The target is the Hypervirulence associated protein TUDOR domain-containing protein from Aureimonas altamirensis.

Target sequence: MYRKGSKVTWTWGNGTAEGRVEEKFTEKVTRKIAGKSITRNADKDNPAYMVVQDDGAKALKSESELSKA

Starting nanobody, numbered sequentially along the chain: QVQLVESGGGSVQAGGSLRLSCAASGSTSSIDIMGWFRQAPGKEREGVAALDVELRLKYYADSVKGRFTVSLDNAKNTVYLQMNSLKPEDTALYYCAALESDDVSSFWRGNYDYWGQGTQVTVSA

The predicted pose of the binder on its target:
């Protein structure tokens, strides 16, 4: 479980991305990011988070996709 | 098709900086991922940094995280690699690559659809 401001990572192959938690969701959530609709089936046991990189790029990720930085 | 042209390579001393550019031309609207690879003599080619073109999300190899920054100028169809705090082990031939699929496993295996010819980076101790 992560709080706003938590530094988190996720992987893409062997590459690693990093960002900070901006918002948490405990229900199904859809957001439009850079013109693309992204959905996560969040619930209390596997919430979703909006994560932001230093330049403002955003990702919507389930808790199960994240690791603590 | 897509052509990739790298520039900005050269020789610097350790601690120095270089900025690589990769200009993409042709049918670039179908590109989902752009990235940088490098290969040192006698070593396997390895992924350095990648950028999801649509989402602008940035990914780095652990060995360059905090020192290298990848970015995209959509207006010029150009991806950049800003390399700071360079070390002798960063010496390699650096390649730009582009992929028309969001298949993340292809990024680090080097199975990109398009490749540049490479630009040499040499870092002296």
């Amino acid at each position: 479980m992560y709080r706003k401001g938590s530094k988190v990572t996720w992987t893409w192959g062997n590459g690693t991305a990093e960002g900070r938690v901006e918002e948490k969701f405990t229900e199904k959530v859809t957001r439009k990011i850079a013109g693309k609709s992204i959905t996560r089936n969040a619930d209390k046991d596997n919430p979703a988070y909006m994560v932001v990189q230093d330049d403002g790029a955003k990702a919507l990720k389930s808790e199960s996709e994240l690791s603590k930085a | 098709q897509v052509q990739l042209v790298e520039s900005g390579g050269g020789s610097v001393q350790a601690g120095g900086s270089l900025r690589l550019s990769c200009a993409a031309s042709g049918s670039t609207s179908s590109i989902d991922i752009m990235g940088w690879f490098r290969q040192a003599p006698g070593k396997e080619r390895e992924g350095v940094a990648a950028l999801d073109v649509e989402l602008r999300l940035k990914y780095y190899a652990d060995s360059v995280k905090g020192r290298f920054t990848v970015s995209l100028d959509n207006a010029k169809n150009t991806v950049y690699l800003q390399m700071n705090s360079l070390k002798p082990e960063d010496t390699a031939l650096y390649y730009c690559a582009a992929l028309e699929s969001d298949d993340v496993s292809s990024f680090w295996r080097g199975n990109y659809d398009y490749w540049g010819q490479g630009t040499q980076v040499t870092v002296s101790a």

All structures and outcomes here come from computation, with nothing measured by experiment.

The first variant makes two CDR2 mutations, L57D and Y59F. Binder L57 rests against target A57 and A59, while binder Y59 hydrogen-bonds to target W10 and lies across W10, W12, G15, T16 and A17. The pair is predicted to impair binding, and no reliable pose emerges. A charge beside two alanines or the loss of the tyrosine hydroxyl could be responsible.

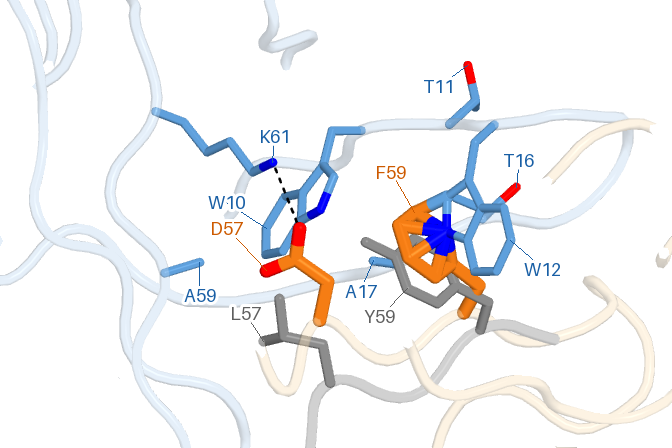
Y59F and L57D near target W10, W12, T16 and A59, with old side chains gray, new ones orange and target residues blue. The close-ups each come from a single predicted structure, whose polar contacts are dashed; the description keeps to bonds found in a majority of the models.

Next come I33W and K58S. Binder I33, in CDR1, touches target W12, and binder K58 makes a backbone hydrogen bond to target Q53 and a salt bridge with target D55. Predicted affinity is lower, and the placement is uncertain. Serine cannot form that salt bridge, and tryptophan may crowd W12.

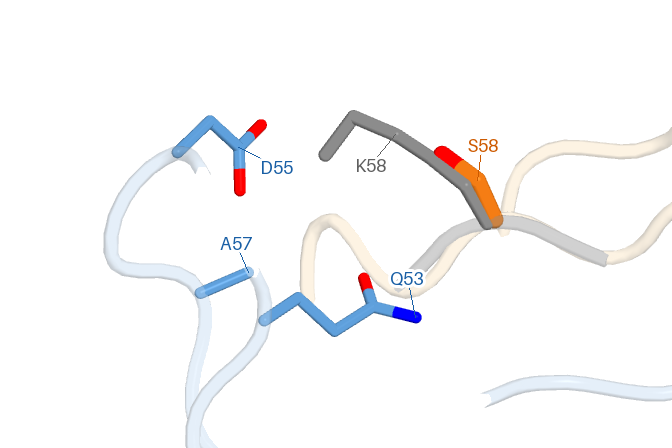
K58S, laid onto the earlier design's pose, beside target Q53, D55 and A57.

K58S now appears with L55I, which replaces a CDR2 leucine contacting target I33. This variant is expected to be a weaker binder and finds no convincing fit. The lost salt bridge is a shared suspect, although K58S is never tested alone.

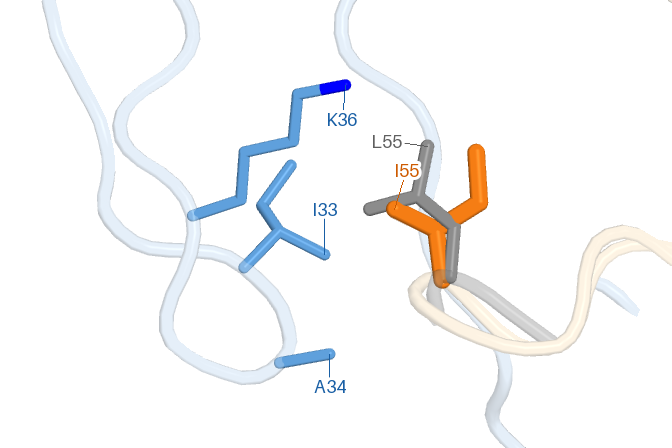
L55I, laid onto the earlier design's pose, near target I33, A34 and K36.

L57V and Y59L shrink the binder residues covering the target's two alanines and its W10–A17 stretch, respectively. The complex is predicted to be destabilized, with no dependable geometry. Both replacements are hydrophobic, so reach, ring shape or the hydroxyl may matter more than oiliness.

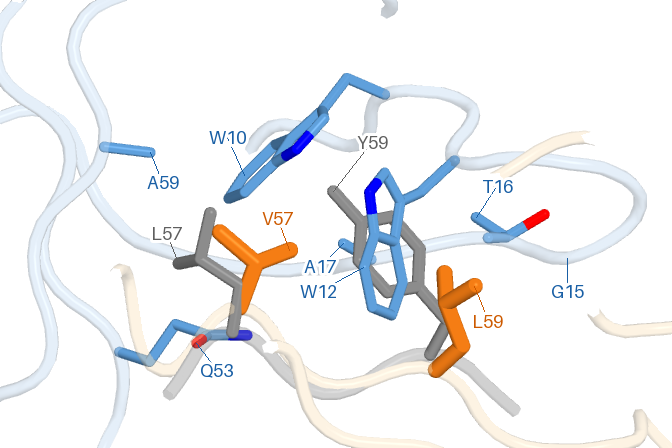
Y59L and L57V with target W10, W12, T16 and A59.

I33H alters a contact with target W12, while Y112I changes a CDR3 residue with no lasting target contact. Predicted affinity is higher, and this variant becomes the current lead. Binder H33 still meets W12, and binder F107 and W108 now pack against it too. The mutations may help CDR3 settle around the target's indole ring, but their contributions cannot be separated.

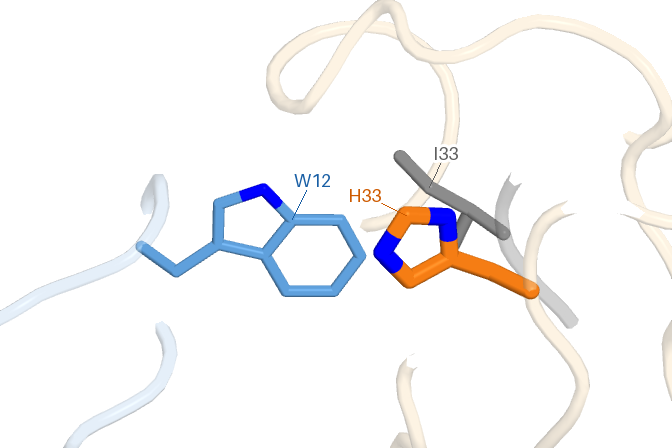
I33H next to target W12.

On this background, R56K replaces a binder arginine that only grazes target Q53, D55 and A57, and F107L replaces a ring lying against target W12. The variant is much less likely to bind, by the model, and cannot be placed with confidence. Losing the aromatic contact is a plausible cause.

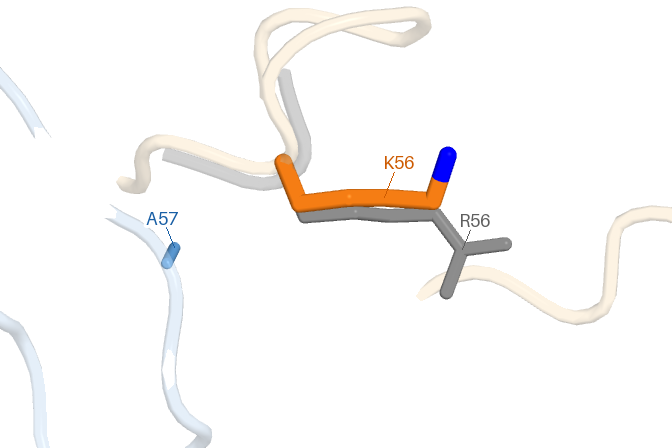
R56K near target A57.

V104F and F107M change two CDR3 residues that both touch target W12. They are predicted to impair binding severely, leaving the pose unresolved. Position 104 may lack room for a phenyl ring, and flexible methionine may be a poor substitute for one at 107.

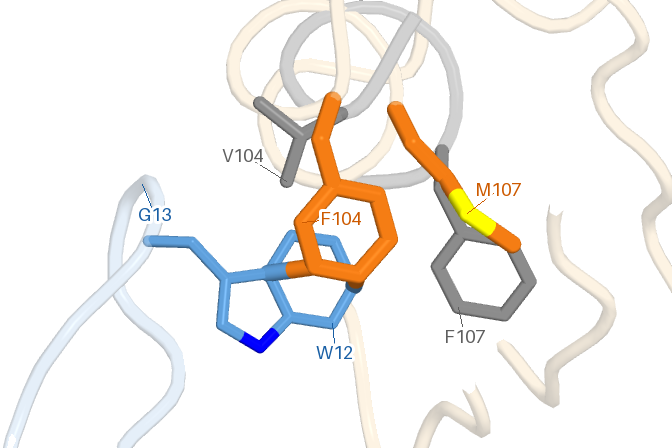
V104F and F107M beside target W12 and G13.

H33L removes the histidine against target W12, and Y59I removes the tyrosine bonded to target W10. Predicted affinity falls sharply, and no trustworthy complex forms. The similarly sized isoleucine was accommodated at binder position 33, which points suspicion toward the loss of Y59.

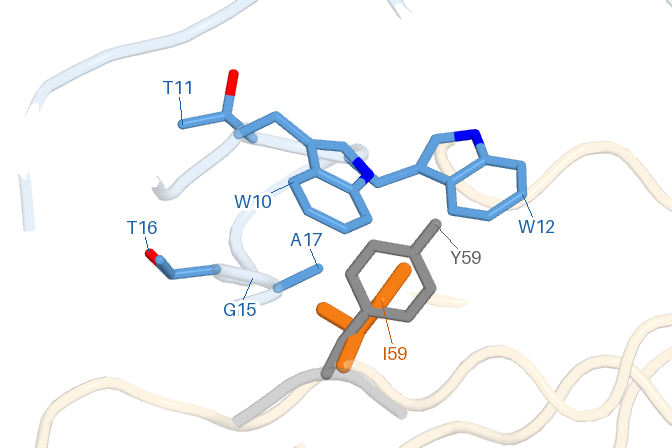
Y59I with target W10, T11, W12, G15, T16 and A17.

A50P changes a CDR2 alanine touching target W12, and S105E changes a CDR3 serine with no persistent target contact. The pair is predicted to stabilize the complex and is carried into the current lead. Binder P50 keeps the W12 contact, binder E105 makes no steady contact, and binder Y59 now also reaches target T11. Proline may offer W12 a compact, rigid surface, though an indirect effect of E105 is possible.

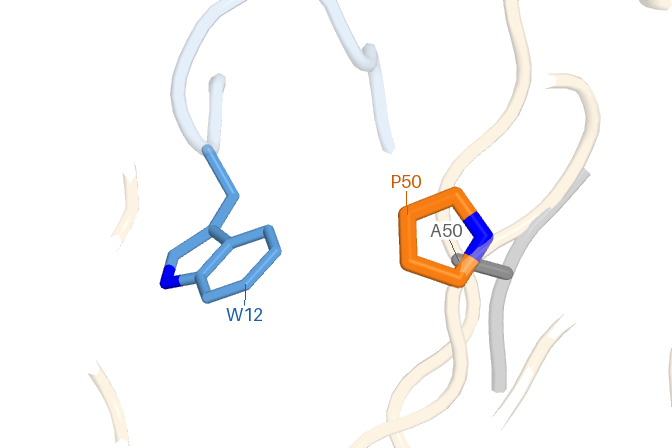
A50P against target W12.

H33F and V104I enlarge two binder side chains bordering target W12. The result is expected to be a far weaker binder, with no well-defined pose. Modest growth may overfill this space, or histidine's polar ring may supply something phenylalanine lacks.

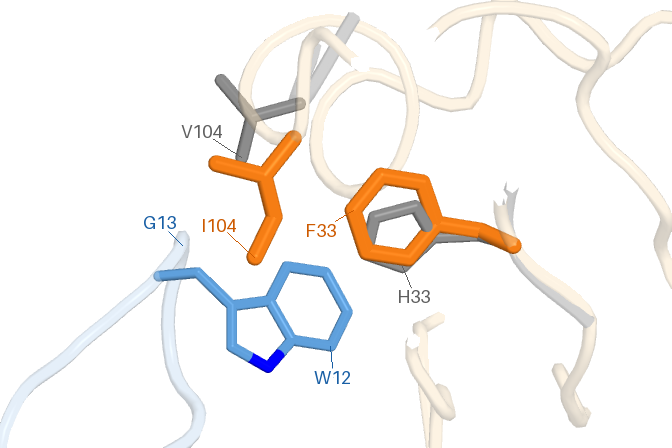
V104I and H33F near target W12 and G13.

E54R reverses the charge of a CDR2 residue resting on target K36, while Y59P replaces the tyrosine spanning the target's W10–A17 stretch. Together they are predicted to destabilize the complex greatly, and the nanobody's position becomes uncertain. Arginine could repel K36, and proline both removes the aromatic surface and may distort the binder's strand.

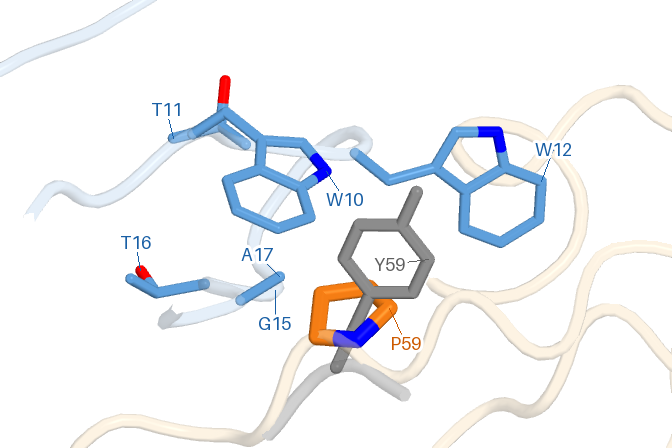
Y59P, laid onto the earlier design's pose, with target W10, W12, T16 and A17.

L55R replaces the leucine against target I33, and D103N neutralizes a CDR3 aspartate that just brushes target W12. Predicted affinity is much lower. Both contacts persist, but binder R55 brings its positive charge close to target K36. That particular placement may be repulsive, although losing the aspartate's charge could also contribute.

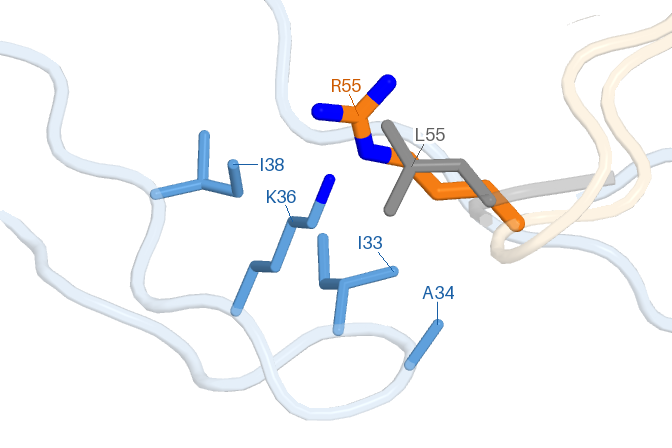
L55R among target I33, A34, K36 and I38.

P50L enlarges a residue touching target W12. It comes with W108R, replacing a CDR3 tryptophan that hydrogen-bonds to the backbone of W12 and covers target W12 through G15. By the model, this variant is far less likely to bind. Binder L50 still meets W12, but R108 only skims target G13. New contacts from binder L99 to W12 and binder F107 to G13 apparently cannot replace the tryptophan's broad face and hydrogen bond.

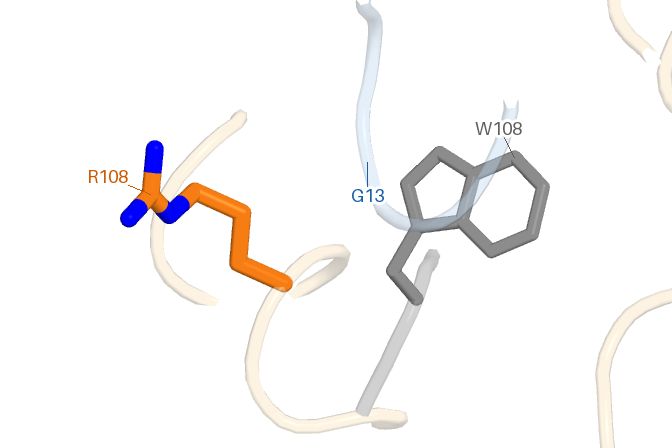
W108R near target G13, with the old binder laid onto the new pose.

Y59N replaces the ring lying across target W10, W12 and their neighbors, and D103F changes the aspartate at the edge of W12. A large drop in affinity is predicted, with no credible pose. Asparagine can hydrogen-bond but probably lacks tyrosine's reach and surface, while the added phenylalanine may disturb CDR3.

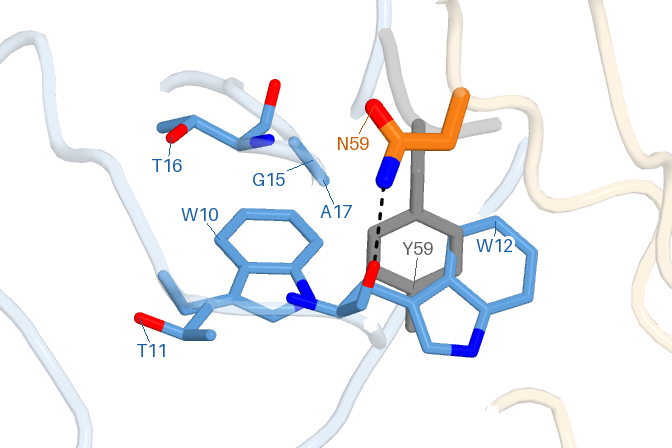
Y59N with target W10, T11, W12, G15, T16 and A17.

L55K changes the leucine touching target I33, and V104P changes the valine touching target W12. This pair is predicted to improve binding greatly, and both mutations join the current lead. Binder K55 retains the I33 contact without the close approach to target K36 seen with arginine, so positive charge is not ruled out here. Binder P104 contacts both W12 and target G13, and binder D102 gains a hydrogen bond to W12. Proline may hold CDR3 in a complementary shape, though neither mutation is isolated.

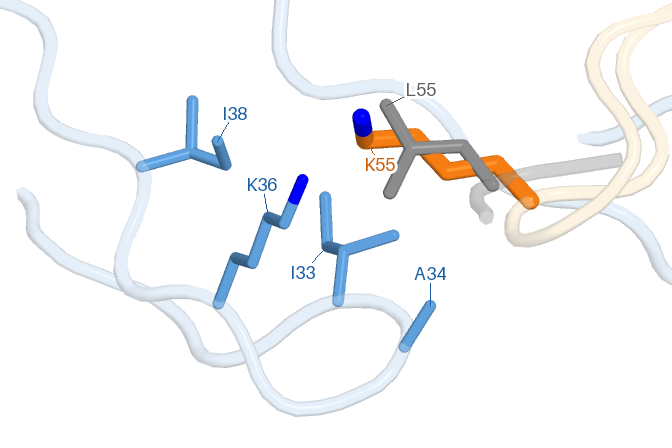
L55K among target I33, A34, K36 and I38.

P104R replaces that proline against target W12 and G13, while W108F replaces the tryptophan bonded to the W12 backbone. The variant is expected to be a much weaker binder, and its pose is unreliable. Phenylalanine lacks the indole NH that donates the hydrogen bond, and arginine may be too long and flexible for position 104.

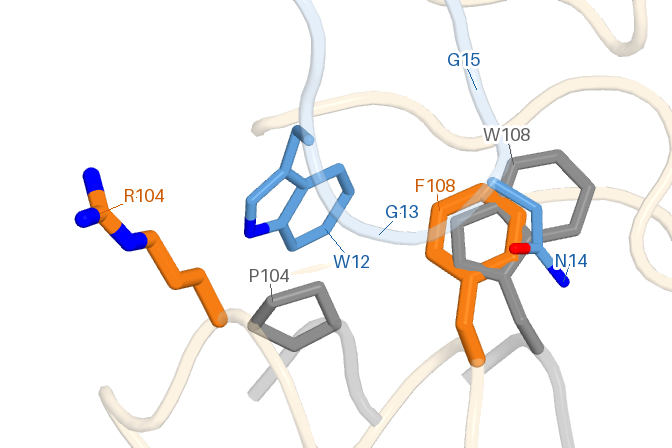
W108F and P104R beside target W12, G13, N14 and G15.

The best design overall carries I33H, A50P, L55K, V104P, S105E and Y112I. Its interface is modelled with confidence, and its predicted affinity is far higher than that of the starting nanobody.

Final sequence: QVQLVESGGGSVQAGGSLRLSCAASGSTSSIDHMGWFRQAPGKEREGVAPLDVEKRLKYYADSVKGRFTVSLDNAKNTVYLQMNSLKPEDTALYYCAALESDDPESFWRGNIDYWGQGTQVTVSA

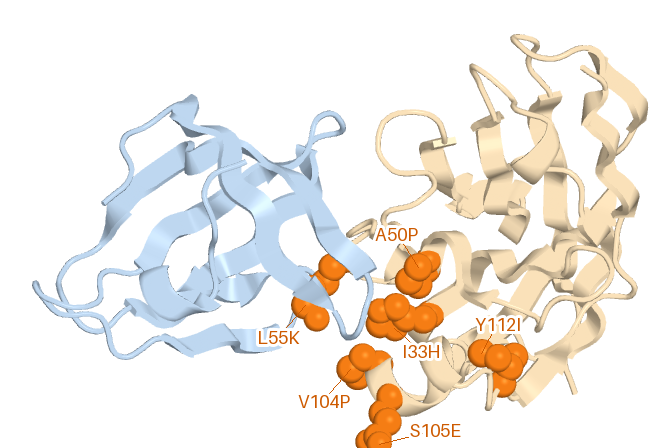
The whole final complex, with the target pale blue, the binder pale orange and side chains that differ from the start as orange spheres.

The predictions favor a binder that closely surrounds target W12, using compact H33, P50 and P104, aromatic F107 and a hydrogen bond from D102. They also favor broad rings that can hydrogen-bond: binder Y59 along target W10–A17 and binder W108 over the turn at target G13 and N14. Binder Y60 pairs backbone to backbone with target T16, which binder K65 also touches.

Nearby, binder E54 and K58 form salt bridges with target K36 and D55, respectively, and binder K58 also bonds to target Q53. Binder K55 meets target I33, and hydrophobic binder L57 covers target A57 and A59. The predictions argue against replacing binder K58, Y59, F107 or W108, adding bulk around W12, or placing positive charge right beside K36. Because every variant pairs two mutations, these preferences remain inferences.